# Designing a minibinder for NADH-quinone oxidoreductase

Target, NADH-quinone oxidoreductase: MIITREVKEKLKDKIISWQEHSSKRIYIGISPKDLQSVASLLFKGMGFRFITASGQEMPKGFEIIYHFSIDKTGEIISLRVKLEDKDKPEIDSLAPLIIGAEWIEREMWELLGINFKGHPNLKRLLLAEEWPEGEYPLRHEHDHEHEHSHEDGHKHEDKKRD

Starting binder: GLESVKKEALEKLKEAGKDKEKIYEVYMKAAEYVRKNATRKNLKERLKVYRSLRPEVIEQMNRQ

Here is the predicted structure of the unmutated complex.
């Protein structure tokens, strides 16, 4: 597609990987430091619609995928960003640029512990204030032990608190 | 329970149409449902309901 070719040319030096999952679905790996400039190009410069984003814990850090729609053609451009810090993952916020990112970044922050620098309102959305600070319920903390451990002890203690 | 909360939210989202404030209210009520009723045991299930609404909400908010 002509629009997709233009994206590739404009992002040329910032593209770590380019994967055409189908004729309508393209995944583009970029460095975290380039996120704001690339997102600004797609959203403001080319007028693509922000769909959603998702975060996932990985063995050595986190991955965030940001999805944009080219409504004119029905194509989806997905920016893949890897954060190689398990302890204090952070990245620049897209909320100042894209209003729809505000809520998604709050969700990723409170559930996974990814810090979004420059977020205008980084506070809890889905967890009550009584949840312990620094506790991120969607991290795979029990999976940190790579062997099957005796699960009964941990699970029984957590269940009895509720 | 959770099925009825999701069903009601989707109906309210459809009724909101392009009204940004009503779309926001639907989203915030779904988030409040998770926040006020979540336990460690049920958090992931309640998140599934909330997250199933998120793509629809973002799509409607971006219709201008």
């Amino acid at each position: 597609m002509i629009i997709t070719r233009e994206v590739k040319e404009k992002l040329k030096d910032k593209i770590i990987s380019w994967q055409e999952h189908s004729s309508k679905r393209i995944y583009i790996g970029i460095s975290p430091k380039d996120l704001q400039s690339v997102a600004s190009l797609l959203f403001k410069g080319m007028g693509f619609r922000f769909i959603t984003a998702s975060g996932q814990e990985m063995p050595k850090g986190f991955e965030i995928i940001y999805h944009f729609s080219i409504d004119k053609t029905g194509e989806i451009i997905s920016l893949r960003v890897k954060l190689e810090d398990k302890d204090k993952p952070e990245i620049d916020s897209l909320a100042p640029l894209i209003i729809g990112a505000e809520w998604i970044e709050r969700e990723m922050w409170e559930l996974l512990g990814i810090n979004f620098k420059g977020h205008p309102n980084l506070k809890r959305l889905l967890l009550a204030e009584e949840w312990p600070e620094g506790e991120y319920p969607l991290r795979h903390e029990h999976d940190h032990e790579h062997e099957h451990s005796h699960e009964d002890g941990h699970k029984h203690e957590d269940k009895k608190r509720d | 329970g959770l099925e009825s909360v999701k069903k009601e939210a989707l109906e309210k989202l459809k009724e909101a149409g392009k009204d940004k404030e009503k779309i926001y209210e639907v989203y915030m009520k779904a988030a409040e449902y998770v926040r006020k009723n979540a336990t460690r045991k049920n958090l992931k299930e309640r998140l599934k309901v909330y997250r199933s609404l998120r793509p629809e909400v973002i799509e409607q908010m971006n219709r201008q």

All structures and binding effects here are computed estimates that only experiments could confirm.

## 1. Arg35→Val

Does predicted binding go up, go down or stay flat after Arg35→Val in the binder's second helix?

Prediction: Down, so the starting design stays.

Arg35 hydrogen-bonds to the backbone of target Leu125 and lies against Leu126, Leu127 and Ala128 in the same loop. With valine, the complex cannot be modelled confidently. A short side chain with no hydrogen-bond donor probably cannot hold this loop.

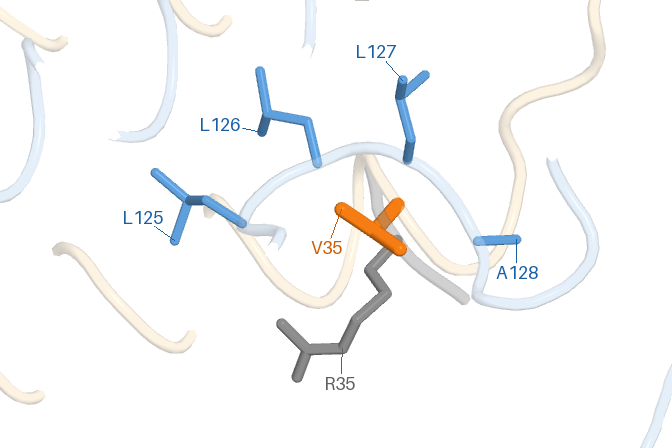
Arg35→Val beside target Leu125 to Ala128, with the old side chain gray, the new one orange and target residues blue. In every panel, a dashed line is a polar contact in that particular model; the text follows the consensus of the predictions, so the two can differ.

## 2. Asn62→Gln

How would you rate Asn62→Gln, at the end of the binder's third helix: helps, hurts or neutral?

Prediction: It helps greatly, giving the best design so far.

Glutamine keeps asparagine's hydrogen bond to the backbone of target Phe50, while binder Glu59 takes over the packing against target Arg49. Binder Ile58 shifts from target Ile51 and Thr52 toward Gly100 and Trp103. The longer side chain may let the helix settle better without giving up its hydrogen bond.

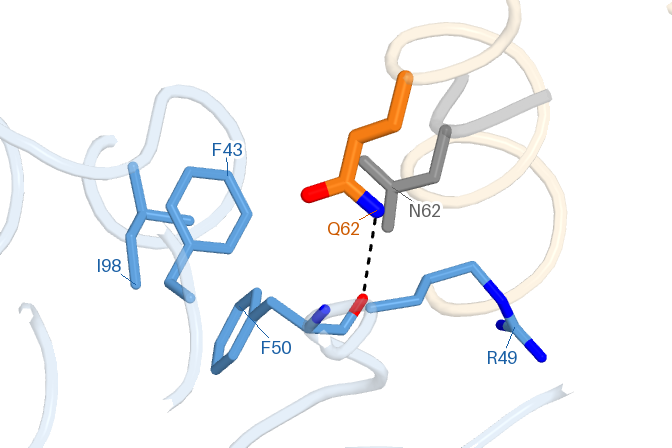
Asn62→Gln near target Phe43, Arg49 and Phe50.

## 3. Lys44→Pro and Pro55→Tyr

Are Lys44→Pro and Pro55→Tyr, both in the third helix, expected to enhance or reduce affinity?

Prediction: Neither, and they are not kept.

Proline gives up Lys44's contact with target Leu138, and binder Glu59 leaves target Arg49. Tyr55 rests on target Ile51, which Pro55 only grazes. Gains and losses may cancel, or each may matter little.

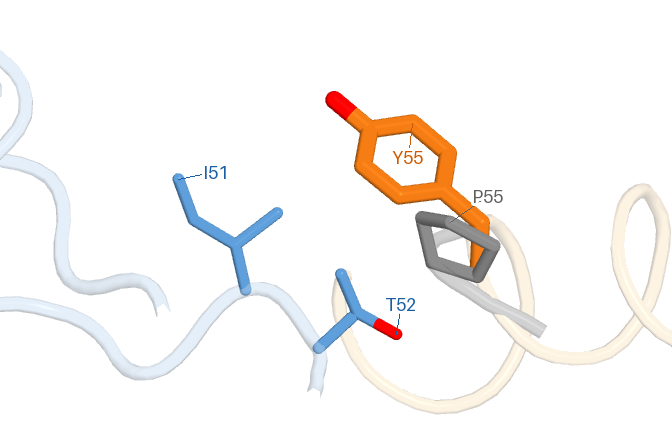
Pro55→Tyr beside target Ile51 and Thr52.

## 4. Thr39→Gln and Leu43→Ile

Do Thr39→Gln, in a binder loop, and Leu43→Ile, in the third helix, leave modelled binding intact?

Prediction: No, they impair it and are discarded.

Either residue at position 39 just brushes target Trp131. Ile43 keeps leucine's contact with target Pro137 but loses Leu127, and binder Ile58 leaves target Trp103. Isoleucine's branching near the backbone may fit this loop poorly, though neither mutation is tested alone.

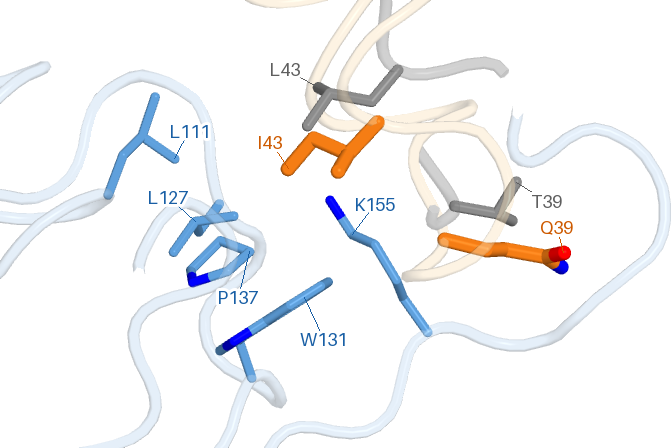
Leu43→Ile and Thr39→Gln near target Leu127, Trp131 and Pro137.

## 5. Thr39→Met, Leu47→Asp, Pro55→Leu and Glu59→Thr

Would you say this variant is predicted to bind more tightly or more loosely than the best design so far?

Prediction: Far more loosely, so it is dropped.

No reliable complex emerges. Binder Thr39 and Pro55 hardly engage the target beforehand, and Glu59 leans on target Arg49. Leu47 sits against target Leu111 and Leu126, so burying aspartate's charge there is a plausible cause, although the other mutations may contribute.

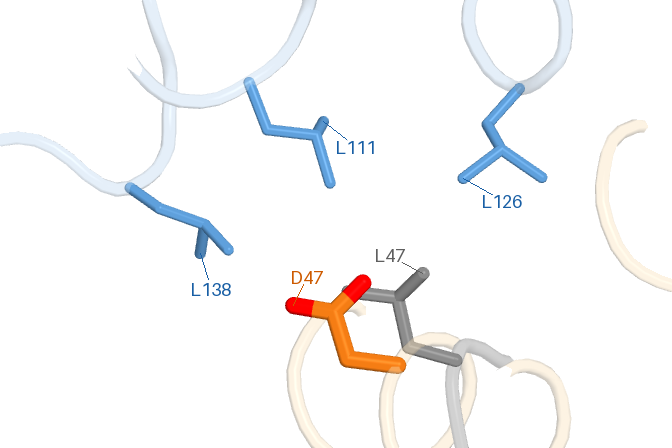
Leu47→Asp, overlaid on the earlier design's pose, near target Leu111, Leu126 and Leu138.

## 6. Arg54→Ile

Is predicted binding up, down or flat after Arg54→Ile in the third helix?

Prediction: Flat, and Arg54 stays.

Arginine hydrogen-bonds to target Thr52, forms a salt bridge with Glu107 and lies against Ile104. Isoleucine keeps only the Ile104 contact, which binder Ile58 loses. The polar bonds seem replaceable, perhaps because they barely repay the cost of shedding water.

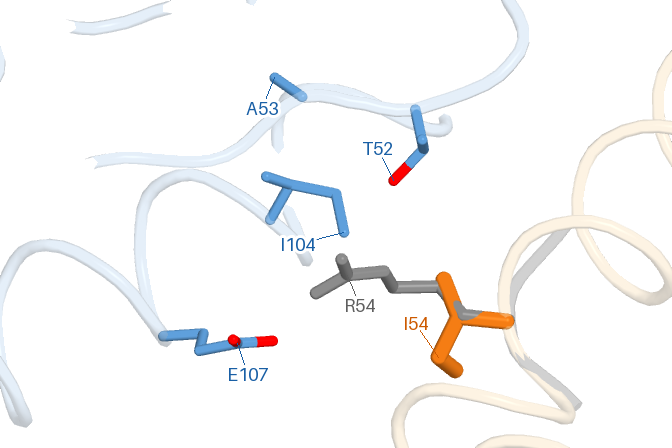
Arg54→Ile near target Thr52, Ile104 and Glu107.

## 7. Arg51→Asn, Arg54→Lys, Glu59→Trp and Met61→Val

Do these third-helix mutations help, hurt or leave the modelled interaction unchanged?

Prediction: They hurt badly and are not kept.

Asn51 loses arginine's salt bridge to target Glu107. Lys54 keeps its own but drops the bond to target Thr52, while Trp59 still touches target Arg49. Val61 retains target Ile99 but loses Trp103, and binder Ile58 trades Trp103 for Thr52. The missing salt bridge and the thinner cover on Trp103 could both matter.

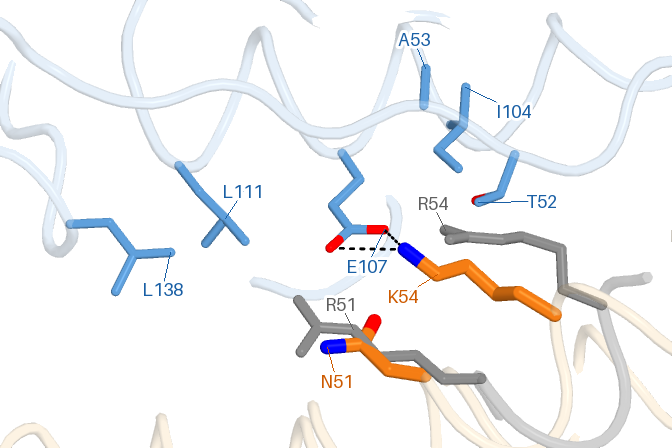
Arg54→Lys and Arg51→Asn near target Thr52, Ile104 and Glu107.

## 8. Met61→Leu

Should we expect Met61→Leu to raise or lower affinity?

Prediction: Neither, so Met61 stays for now.

Methionine touches target Ile99 and Trp103. Leucine touches only Trp103, and binder Ile58 slips off that ring. A sizeable nonpolar side chain against the tryptophan appears sufficient here.

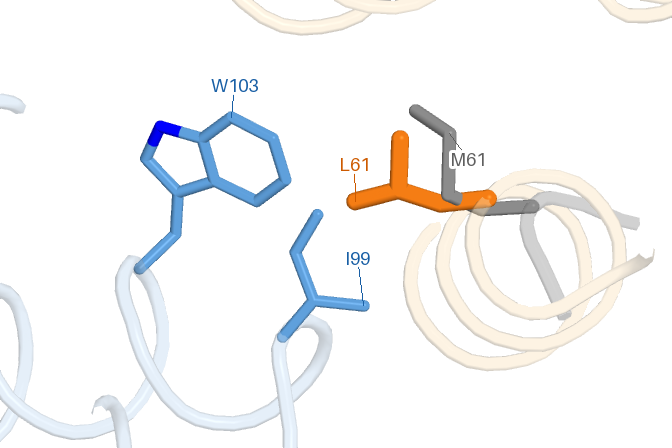
Met61→Leu beside target Ile99 and Trp103.

## 9. Val34→Leu, Arg35→Asn, Arg54→Glu and Gln62→Asn

Does predicted binding survive these mutations?

Prediction: No, it is severely impaired, and they are discarded.

The binder's placement becomes uncertain, so its new contacts are unknown. Leu34 adds bulk where valine meets target Leu126, and Glu54 could repel target Glu107. The variant also removes Arg35's hold on the target loop and reverses the earlier gain at position 62. No single mutation can be blamed.

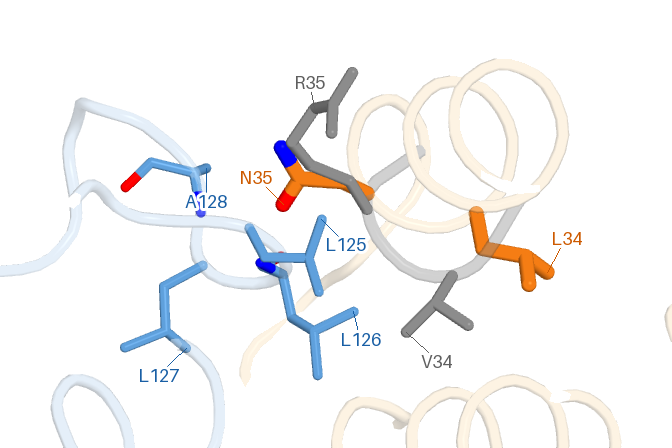
Arg35→Asn and Val34→Leu beside target Leu125 to Ala128.

## 10. Tyr24→Ile and Tyr50→Phe

Could you tell whether the binder is predicted to hold more tightly or more loosely with Tyr24→Ile and Tyr50→Phe?

Prediction: More tightly, and this becomes the best design so far.

In the second helix, Ile24 keeps tyrosine's contact with target Trp103. In the third, binder Phe50 stays on target Leu126, while Ile58 leaves Trp103. These contacts do not explain the gain. Both mutations remove a hydroxyl, which may suit these nonpolar surroundings.

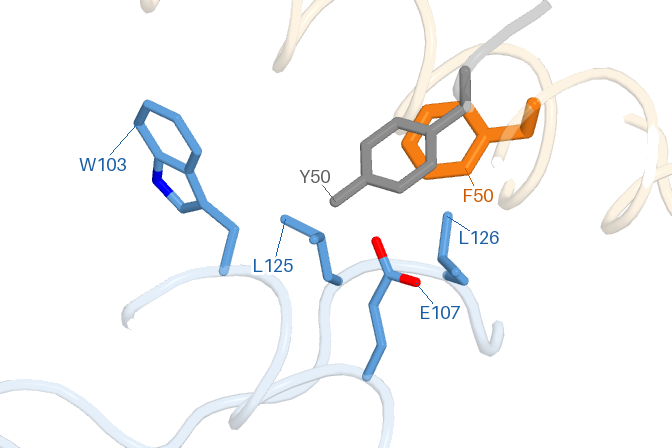
Binder Tyr50→Phe near target Trp103, Glu107, Leu125 and Leu126.

## 11. Ile58→Thr

Up, down or flat: where does computed binding go after Ile58→Thr?

Prediction: Sharply down, so Ile58 stays.

Isoleucine nestles among target Phe50, Gly100 and Ile104. Threonine no longer reaches Ile104, and a new contact between binder Phe50 and target Leu125 does not compensate. The smaller, polar side chain probably underfills this hydrophobic site and buries a hydroxyl.

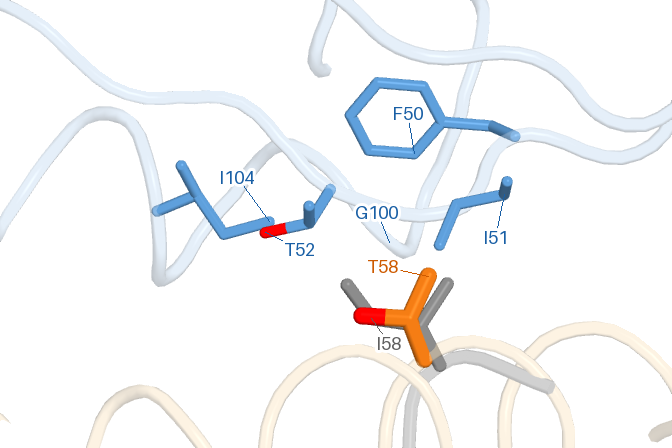
Ile58→Thr among target Phe50, Gly100 and Ile104.

## 12. Val49→Ile

Would you rate Val49→Ile, in the third helix, as helpful, harmful or neutral?

Prediction: Neutral, and it is not kept.

Neither side chain makes a lasting contact with the target, so the extra carbon presumably has nothing to offer the interface.

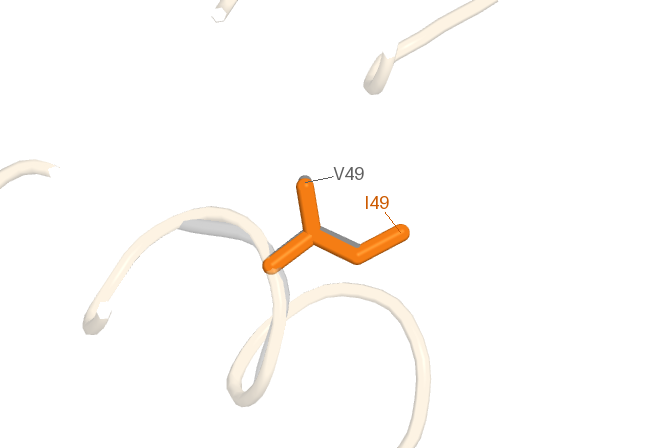
Val49→Ile, with no target residue near enough to draw.

## 13. Arg35→Tyr, Leu43→Gln, Lys48→Ser and Arg54→Phe

Is this combination expected to enhance or reduce affinity?

Prediction: To reduce it greatly, so it is dropped.

The modelled complex is unreliable. Binder Lys48 has no stable contact to lose, and position 54 has already tolerated a nonpolar residue, albeit a smaller one. Likelier causes are the loss of Arg35 and a polar glutamine where Leu43 meets target Leu127, Trp131 and Pro137.

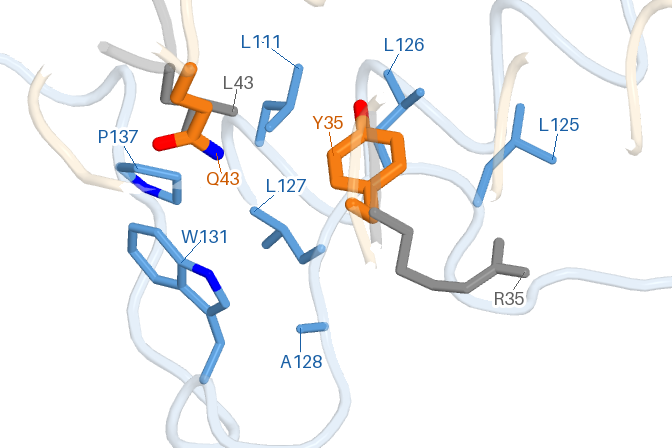
Arg35→Tyr and Leu43→Gln, overlaid on the earlier design's pose, near target Leu125 to Ala128, Trp131 and Pro137.

## 14. Leu43→Phe and Arg51→Lys

Do Leu43→Phe and Arg51→Lys preserve predicted binding?

Prediction: No, they weaken it greatly and are discarded.

Lys51 keeps the salt bridge to target Glu107. Phe43 retains target Leu127 and Pro137 but exchanges Trp131 for Leu111, and binder Val57 loses target Trp103. The ring may be too bulky, or lysine may be a poor substitute for arginine despite its matching charge.

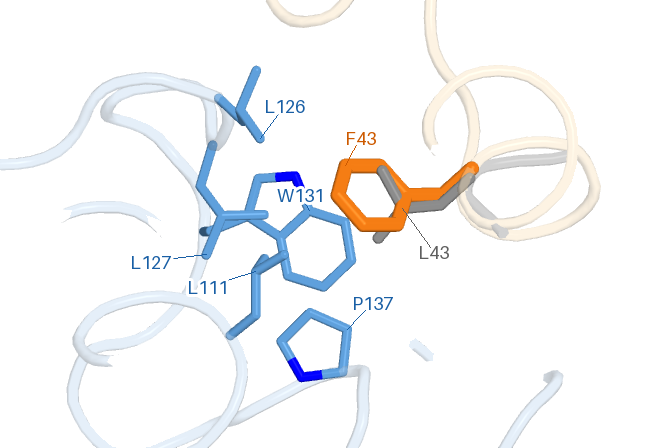
Leu43→Phe among target Leu111, Leu127, Trp131 and Pro137.

## 15. Leu47→Glu and Arg54→Leu

Would you expect tighter or looser binding with Leu47→Glu and Arg54→Leu?

Prediction: Much looser, so neither is kept.

No trustworthy binding arrangement is found. Leu54 cannot form arginine's salt bridge to target Glu107, but the similar Ile54 is tolerated. Suspicion therefore falls on Glu47, which puts a charge where leucine meets target Leu111 and Leu138.

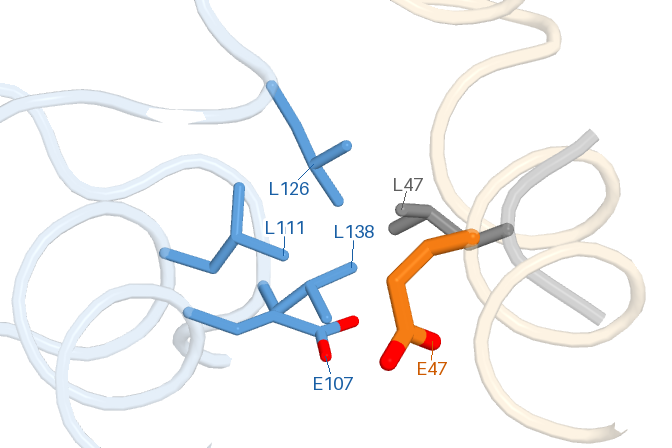
Leu47→Glu near target Glu107, Leu111, Leu126 and Leu138.

## 16. Tyr27→Gly, Leu43→Tyr, Glu59→Asp and Gln62→Met

Does predicted binding rise, fall or hold steady after these mutations?

Prediction: It falls steeply, and they are dropped.

The binder again lacks a confident placement. Gly27 removes a side chain from target Trp103 and may loosen the second helix. Tyr43 could crowd the target loop, Asp59 shortens the reach toward target Arg49, and Met62 cannot replace glutamine's hydrogen bond to the target Phe50 backbone. Their separate effects are unknown.

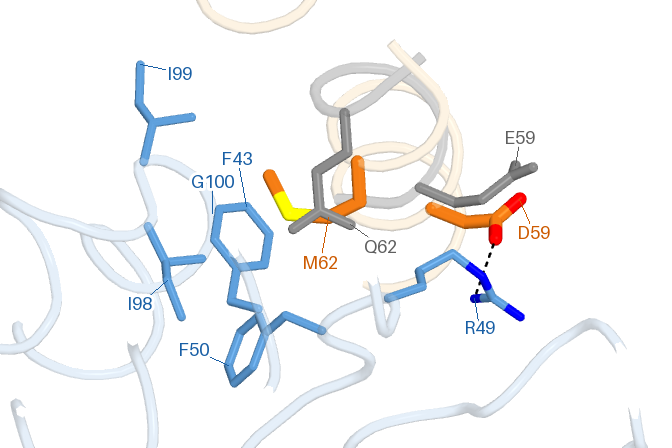
Gln62→Met and Glu59→Asp near target Phe43, Arg49 and Phe50.

## 17. Arg51→Tyr and Arg54→Gln

How do Arg51→Tyr and Arg54→Gln rate for modelled binding: help, harm or no effect?

Prediction: They harm it, so both arginines stay.

Both salt bridges to target Glu107 disappear. Tyr51 only skims target Glu107, Leu111 and Leu138, while Gln54 hydrogen-bonds to target Thr52 and Glu107 and stays against Ile104. Since position 54 can spare its charge, losing Arg51, or both charges together, is the likelier cause.

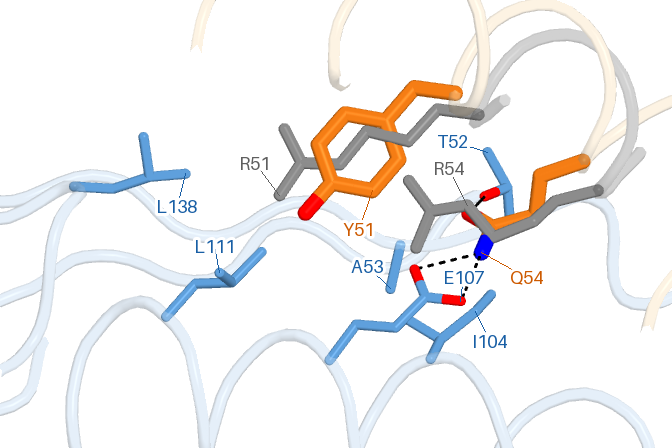
Arg54→Gln and Arg51→Tyr near target Thr52, Ile104, Glu107 and Leu111.

## 18. Tyr27→Leu, Leu47→Val, Pro55→Ile and Met61→Leu

Are these mutations expected to strengthen or weaken affinity?

Prediction: To strengthen it greatly, and all are carried forward.

Leu27 and Leu61 stay on target Trp103, though Leu61 gives up Ile99. Val47 keeps target Leu111 and trades Leu138 for Leu126. Ile55 rests on target Thr52, where proline merely grazes Ile51. Binder Phe50 gains target Leu125, and binder Ile58 regains Trp103 as Val57 loses it.

Closer nonpolar packing and removing a mid-helix proline may both help. Met61→Leu alone is neutral in design 8, and the others are never isolated.

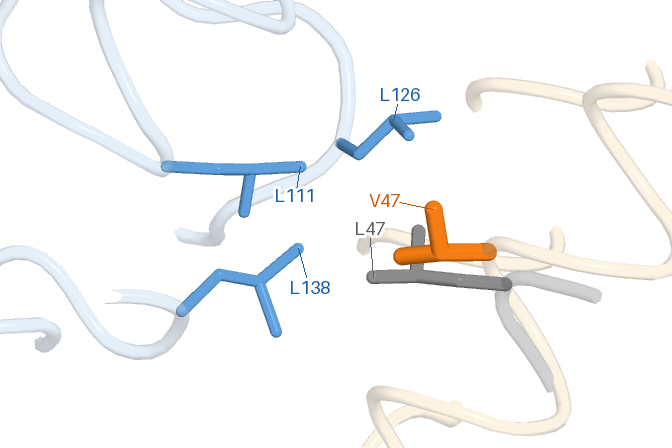
Leu47→Val among target Leu111, Leu126 and Leu138.

## The best design overall

Design 18 has a confidently modelled interface and is predicted to bind far better than the starting binder. It combines the mutations of designs 2, 10 and 18.

Final binder: GLESVKKEALEKLKEAGKDKEKIIEVLMKAAEYVRKNATRKNLKERVKVFRSLRIEVIEQLQRQ

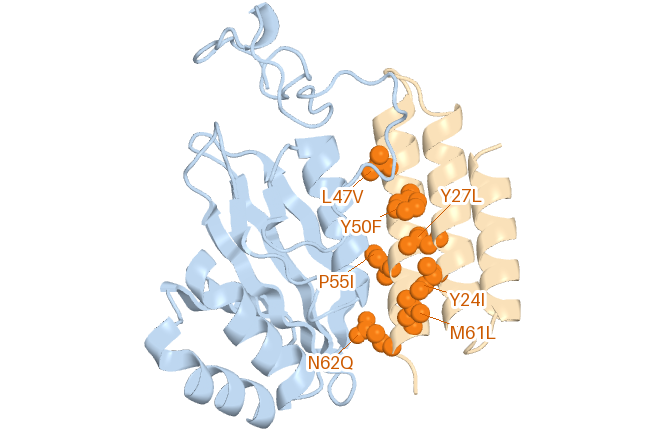
The final complex, with the target pale blue, the binder pale orange and side chains that differ from the start as orange spheres.

## What this target wants

The predictions favor nonpolar packing around target Trp103, supplied by binder Ile24, Leu27, Met28, Ile58 and Leu61. Ile58 also reaches target Phe50 and Ile104, and threonine there is very costly. Binder Val47 and Phe50 cover the leucine-rich patch around target Leu126. Leu43 meets target Leu127, Trp131 and Pro137, and every design replacing it scores worse, always alongside other mutations.

Among polar residues, the predictions favor Arg35 and Gln62, which hydrogen-bond to the target backbone at Leu125 and Phe50. With less direct evidence, they also favor Arg51 opposite target Glu107. Binder position 54 accepts either arginine or isoleucine.

The changes they argue against are replacing Arg35, shortening Gln62, making position 58 small and polar and, probably, reshaping Leu43 or placing an acid at position 47.